Scientist: The target is bacterial 6,7-dimethyl-8-ribityllumazine synthase: MILIVAAQFDKSGNDVIEGLIASAIIVLESHKMSYKLVRVPGAVEIPIAVQRCVYADPKIDAVIALGCVIKGESDHYELVTQSVTQGLTALALKLDLPVVQGVLACHNAGQATDRISLGDEFAQTALALLETLPPRTR

The starting nanobody, numbered sequentially along its chain, is: QVQLVETGGGLVQPGGSLKLSCAASGSDVKNLPNGWYRQAPGKQRELVATMLPGGYTKSEDSVKGRFTISRDNAKNTVYLQMNSLKPEDTAVYYCNALDDRDEVELYWGQGTQVTVSS

Predicted structure:
Amino acid sequence: MILIVAAQFDKSGNDVIEGLIASAIIVLESHKMSYKLVRVPGAVEIPIAVQRCVYADPKIDAVIALGCVIKGESDHYELVTQSVTQGLTALALKLDLPVVQGVLACHNAGQATDRISLGDEFAQTALALLETLPPRTR
Amino acid sequence: QVQLVETGGGLVQPGGSLKLSCAASGSDVKNLPNGWYRQAPGKQRELVATMLPGGYTKSEDSVKGRFTISRDNAKNTVYLQMNSLKPEDTAVYYCNALDDRDEVELYWGQGTQVTVSS
């Protein structure tokens, strides 16, 4: 089973994260892969949600993290993107399972809206890792 | 429970136009992500165009400038306007809607055939 953890908050105002979710789910269903969707308020909350969900459910074999962080007038962008990326990388190694990092880091809303279908590629990556990697040991 | 029905397919000459309709019942399509996909014989289903709940649309590069997704909320219908049709556009066209507001439910129509041929 693949866990999808998606942020709800999207500063672009164009529902980019809904596009990521839809494109990912369509790929997973076309491959008859079971999945579960969990929503969190923002990208910063994704790492803790991944940890809690994986500890609670031994059927989770991989994670797709979905979010969108738009560079604004403040320096918060770099802190958020770095924190999420580092947290998800550390979790993948700590939990010994694939975590596909689908949190978009964009300089403007146009870059984010151009990428609304990238959930397809993120889901394909998760499926490829499950096929290529040796079985997880716990 | 959402039901989707595609109409408007048919046989058309290269360079021609068609407008596909996806009539929805059971839920308002304006609140859900919608997509048009196509599948040619022996090929995987491929994304053609996307509409987000907020009204943002995107047509994929293979059809950019030729195909446009739109929506009529009063009729609860999503459209695909297809212009400058090519033989390579021959496929079964499907619409979908994703309801992820509670339990995740993905809905597909049964499809409509588009054939571009002399």

Colleague: Every structure and binding effect we discuss is computed rather than measured.

Scientist: In the model, does D100L in the binder's CDR3 tighten or loosen the complex?

Colleague: It loosens the modelled complex. D100 forms a salt bridge with target R39 and touches L37, though it lies near the like-charged E18. Leucine trades these for contact with target I21, and binder L98 loses target I25. The salt bridge seems worth more than relief from the repulsion. The starting design remains our template, the best so far.

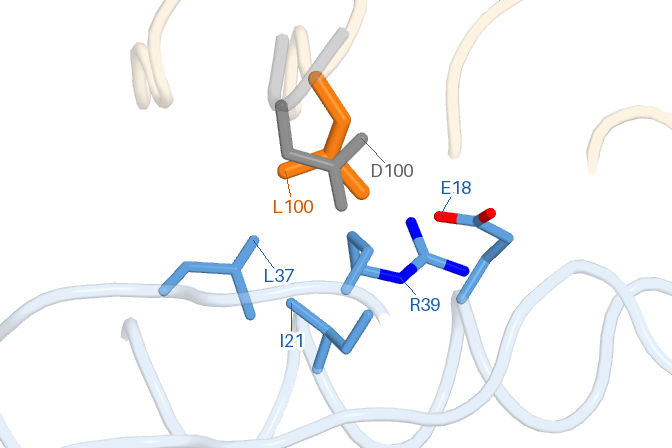
D100L is shown with target E18, I21, L37 and R39, with the old side chain gray, the new one orange and target residues blue. In every panel, a dashed line is a polar contact in that particular model; only those that persist from model to model count as bonds in the text.

Scientist: How does L52Y, in CDR2, change affinity?

Colleague: It lowers predicted affinity. L52 rests against target D15 and I116, whereas tyrosine meets S117. Binder P33 gains target A22 and binder D100 gains a backbone hydrogen bond to R39, but binder T50 and K58 both lose I116. The larger ring may disrupt the cluster around that hydrophobic target residue.

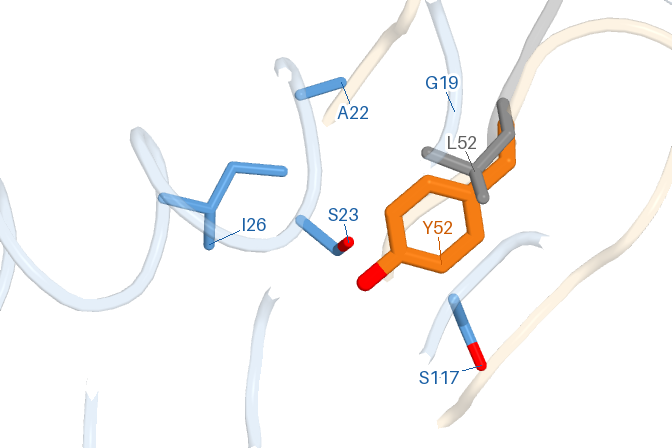
L52Y is shown with target G19, A22, S23, I26 and S117, the old binder overlaid on the new pose.

Scientist: Is binding preserved, improved or reduced following K58I, also in CDR2?

Colleague: Predicted binding is greatly reduced. K58 hydrogen-bonds to the backbone of target D114 and lies against I116. Isoleucine's side chain cannot donate that bond, which may matter, but this candidate's placement is too uncertain to read new contacts from.

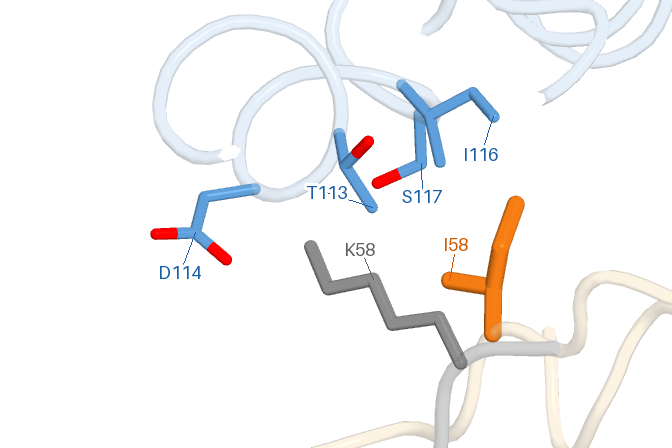
K58I is shown with target T113, D114, I116 and S117.

Scientist: Does K58Y make a better or a worse binder?

Colleague: A much worse one, by prediction. Tyrosine keeps target I116 and both touches and hydrogen-bonds to S117, but the bond to D114 is gone. A hydrogen bond elsewhere apparently cannot replace lysine's, or perhaps its positive charge.

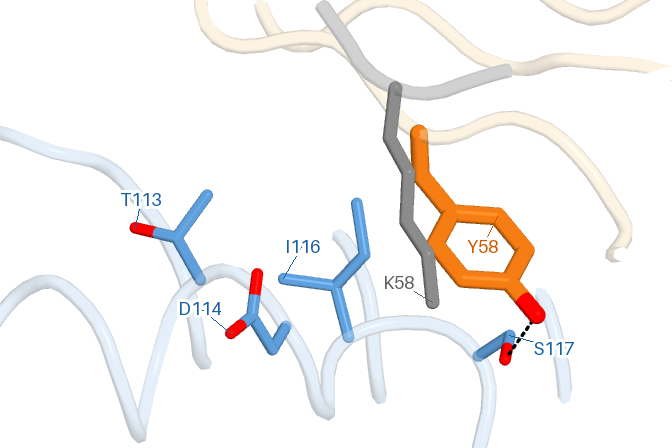
K58Y is shown with target T113, D114, I116 and S117.

Scientist: Does P53N, in CDR2, compromise recognition of the target?

Colleague: Yes, severely, in the model. P53 only grazes target D15 and E18. Asparagine settles against E18, and binder D100 gains a backbone bond to R39. However, binder T50 and K58 lose target I116, and K58 loses its bond to D114. Proline's rigidity may hold the loop where its neighbours can make those contacts.

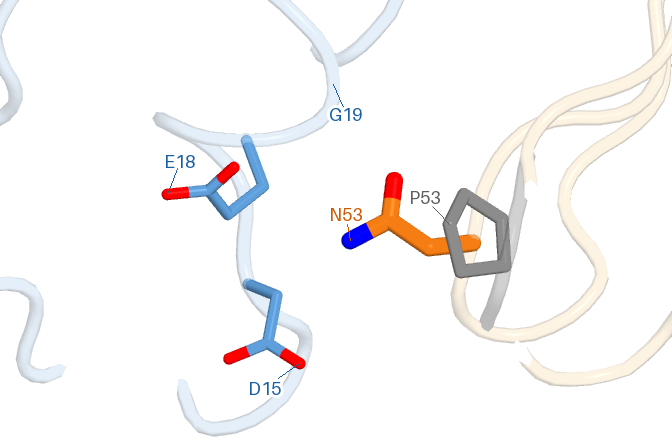
P53N is shown with target D15, E18 and G19, the old binder overlaid on the new pose.

Scientist: What's the likely effect of V104P, in CDR3?

Colleague: A predicted gain in binding. Proline covers the same target residues as valine, I25, Y35 and L37, while binder D100 gains a backbone hydrogen bond to R39. Proline may steady the loop in a suitable shape while keeping the hydrophobic contact. This candidate becomes the template.

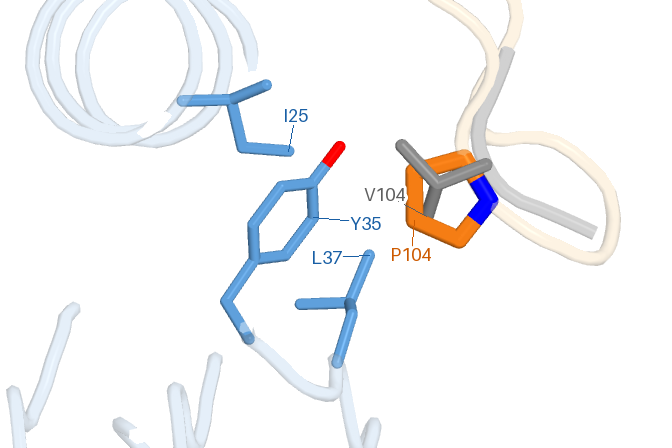
V104P is shown with target I25, Y35 and L37.

Scientist: On that template, does L52Y tighten or loosen the complex?

Colleague: It loosens the modelled complex greatly. Leucine still touches target D15 and I116, but with tyrosine the binder finds no reliable position. The contacts can't tell us more, though the result agrees with limited room here.

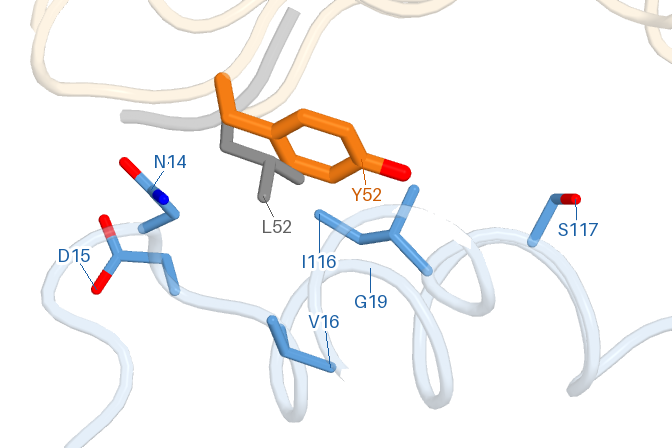
L52Y is shown with target N14, D15, V16, G19, I116 and S117.

Scientist: How does D100E change affinity?

Colleague: It sharply lowers predicted affinity. Glutamate keeps the salt bridge with target R39, stays near E18 and adds contact with L37, but the backbone bond to R39 disappears. Charge alone seems insufficient: aspartate's shorter reach may let the salt bridge and backbone bond form together.

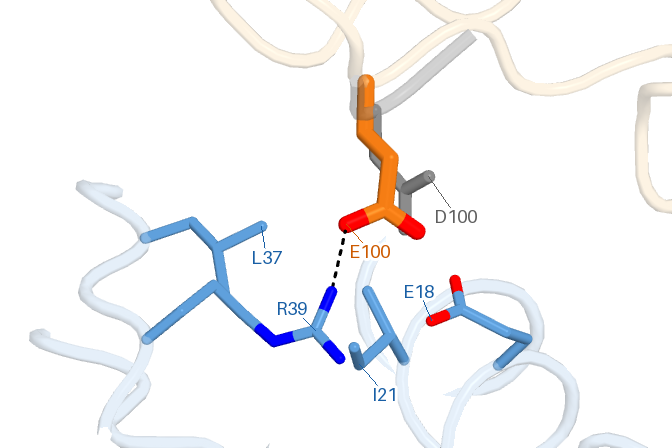
D100E is shown with target E18, I21, L37 and R39.

Scientist: Is binding preserved, improved or reduced following Y56V, in CDR2?

Colleague: Improved, according to the prediction. Tyrosine touches target T113 and I116, while valine touches only T113. Losing a contact doesn't explain the gain, though a smaller, branched residue might suit the loop better. The template now carries Y56V+V104P.

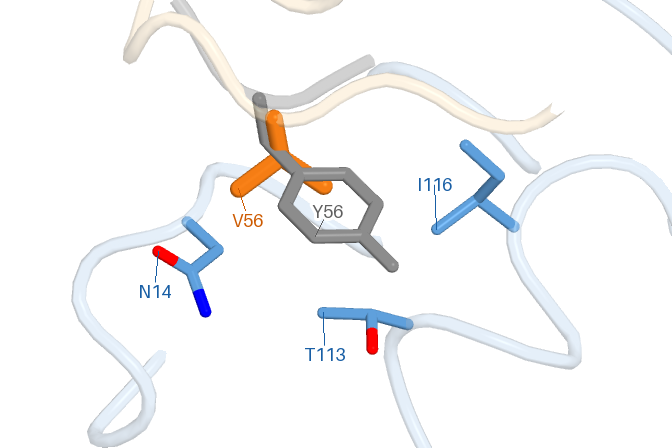
Y56V is shown with target N14, T113 and I116.

Scientist: Does P53V make a better or a worse binder?

Colleague: A worse one in the model. Where proline brushes target D15, valine lies against E18 and makes a backbone hydrogen bond to it. Binder L52 also reaches E18, and D100 moves clear of that charge. Yet binder P33 loses target A22, and V56 loses T113. As with asparagine, replacing proline seems to disturb contacts elsewhere.

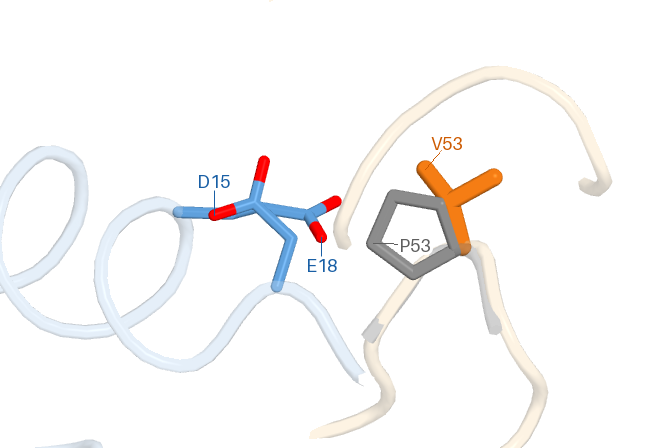
P53V is shown with target D15 and E18.

Scientist: Does L106F, in CDR3, compromise recognition?

Colleague: Yes, predicted recognition suffers. Leucine lies along a target helix at I26 and E29. Phenylalanine keeps both and adds I25, so lost contacts aren't the explanation. The rigid ring may fit this surface less comfortably.

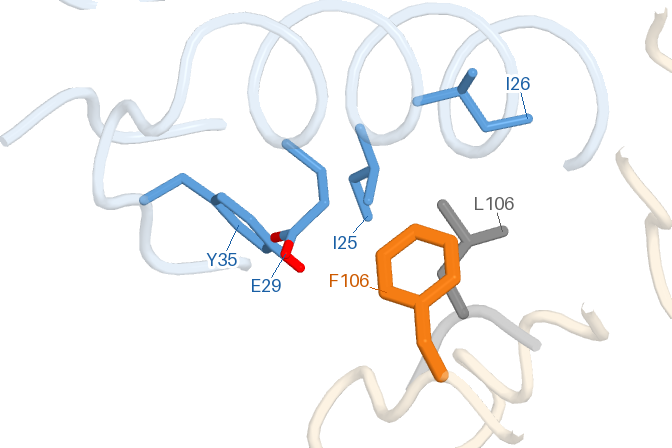
L106F is shown with target I25, I26, E29 and Y35.

Scientist: What's the likely effect of D102S, in the same loop?

Colleague: Likely no real change in computed binding. Neither aspartate nor serine makes a lasting contact with the target, so this charge appears dispensable. The template keeps D102.

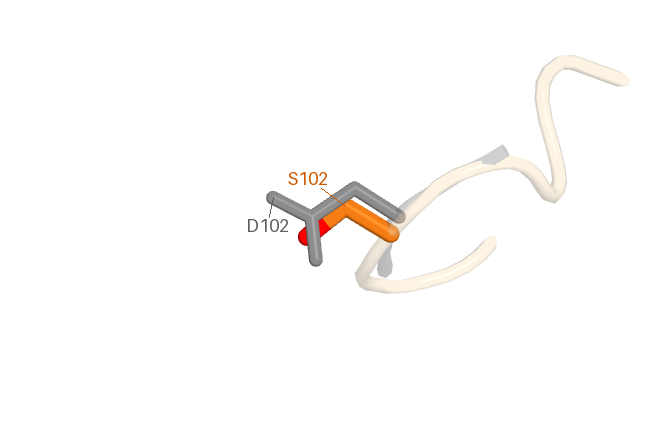
D102S is shown, with no target residue near enough to draw.

Scientist: Does P33T, in CDR1, tighten or loosen the complex?

Colleague: It tightens the modelled complex. Both residues touch target A22, so the contacts leave the gain unexplained. Threonine stays compact and restores a backbone NH, which might let the loop settle better. The template becomes P33T+Y56V+V104P.

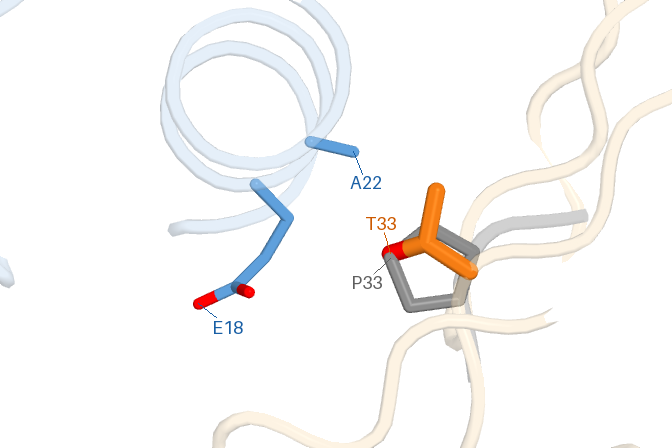
P33T is shown with target E18 and A22.

Scientist: How does L98F, in CDR3, change affinity?

Colleague: It lowers predicted affinity. Both side chains meet the hydrophobic patch of target I21, A22 and I25, and binder E60 even gains a hydrogen bond to target S117. The contacts don't account for the loss, but leucine may already fill the available space.

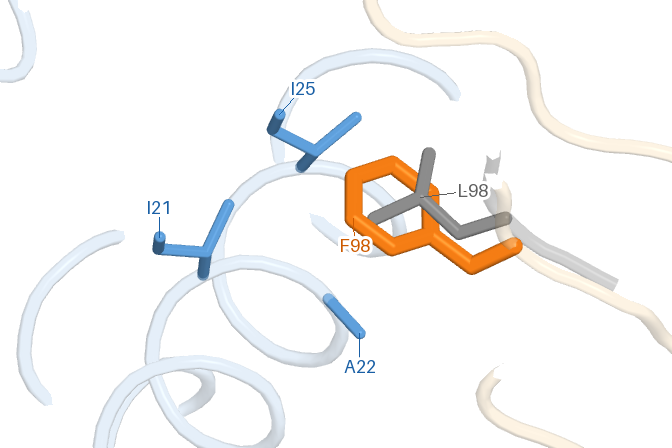
L98F is shown with target I21, A22 and I25.

Scientist: Is binding preserved, improved or reduced following T33R?

Colleague: Greatly reduced, in the prediction. Arginine touches target A22 as threonine does, and gains no salt bridge with nearby E18. A long, charged side chain probably sits poorly against this small nonpolar spot.

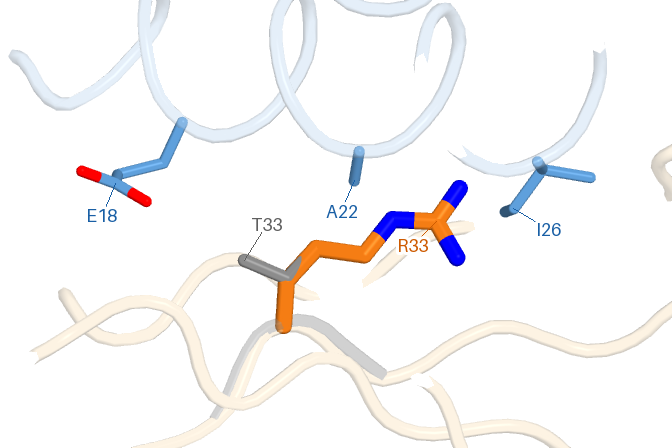
T33R is shown with target E18, A22 and I26.

Scientist: Does L106K make a better or a worse binder?

Colleague: A much worse predicted binder. Lysine still touches target I26 and E29 but forms no salt bridge with the glutamate, and binder L98 loses target I21. An unpaired charge beside I26 may be costly. Together with phenylalanine, this suggests that both shape and hydrophobicity matter here.

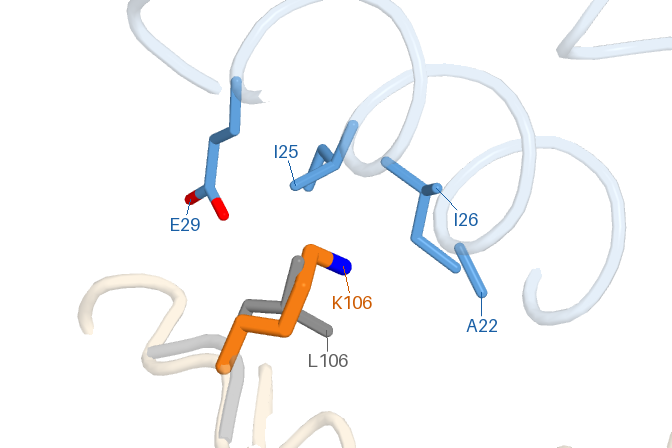
L106K is shown with target A22, I25, I26 and E29.

Scientist: Does K58S compromise recognition?

Colleague: Yes, modelled recognition weakens. Serine retains target I116 but loses both the contact with D114 and the hydrogen bond to its backbone, presumably because it is too short. Like isoleucine and tyrosine, it lacks lysine's long, flexible arm and charged tip.

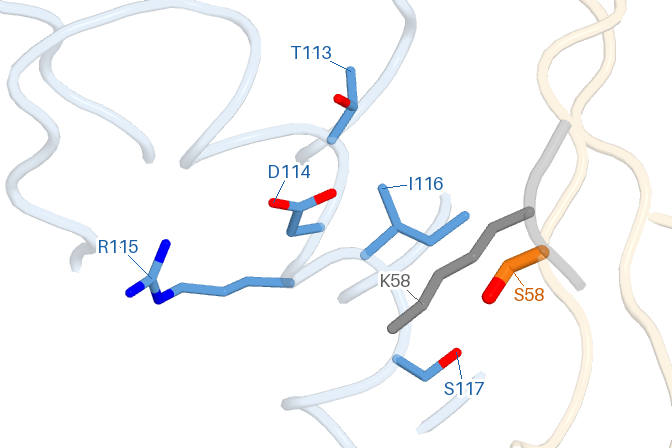
K58S is shown with target T113, D114, R115, I116 and S117.

Scientist: What's the likely effect of L52F?

Colleague: A large predicted loss in binding. Phenylalanine keeps target I116 but exchanges D15 for G19, and binder T50 loses I116. Since phenylalanine and tyrosine both fare poorly, the trouble is probably the ring's bulk rather than tyrosine's hydroxyl.

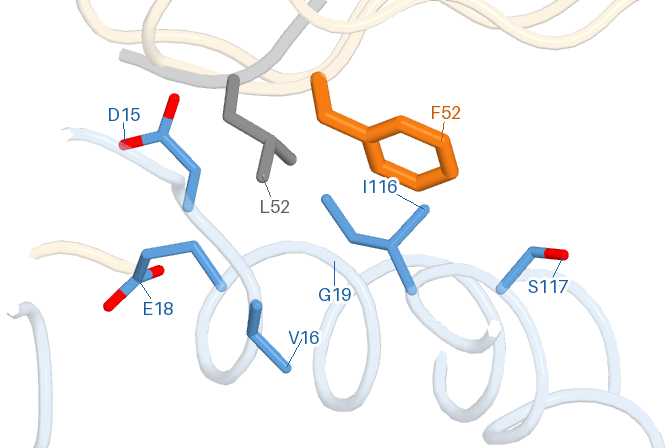
L52F is shown with target D15, V16, E18, G19, I116 and S117.

Scientist: Which design comes out best overall?

Colleague: The one carrying P33T+Y56V+V104P, which is predicted to bind far better than the start and has a confidently modelled interface: QVQLVETGGGLVQPGGSLKLSCAASGSDVKNLTNGWYRQAPGKQRELVATMLPGGVTKSEDSVKGRFTISRDNAKNTVYLQMNSLKPEDTAVYYCNALDDRDEPELYWGQGTQVTVSS

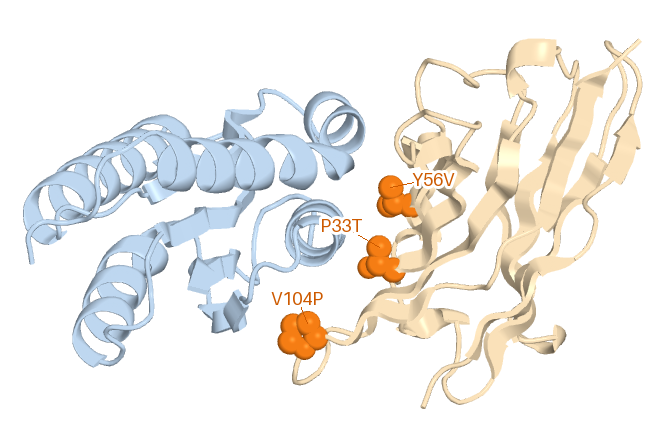
The final complex is shown with the target pale blue, the binder pale orange and the side chains that differ from the start as orange spheres.

Scientist: What does this target want from a binder?

Colleague: The predictions favor compact side chains over the target's hydrophobic helix face and neighbouring strand. Binder L98 covers I21, A22 and I25, T33 meets A22, P104 covers I25, Y35 and L37, and L106 lies against I26 and E29. The binder's framework residues Y37 and W108 also touch I26, though neither is varied here. Binder T50, L52 and K58 gather around target I116.

For polar contacts, the predictions favor lysine at binder position 58, bonding to the backbone of target D114, and aspartate at 100, pairing with target R39. Binder G54 adds a backbone bond to target D15. Proline at binder positions 53 and 104 seems to help shape the loops, valine is preferred to tyrosine at 56, and 102 tolerates serine.

They argue against aromatic rings at binder positions 52, 98 and 106, long positive side chains at 33 and 106, and even the conservative glutamate at 100. In these models, an added contact is no guarantee of a gain, and keeping the existing ones well fitted appears to matter more.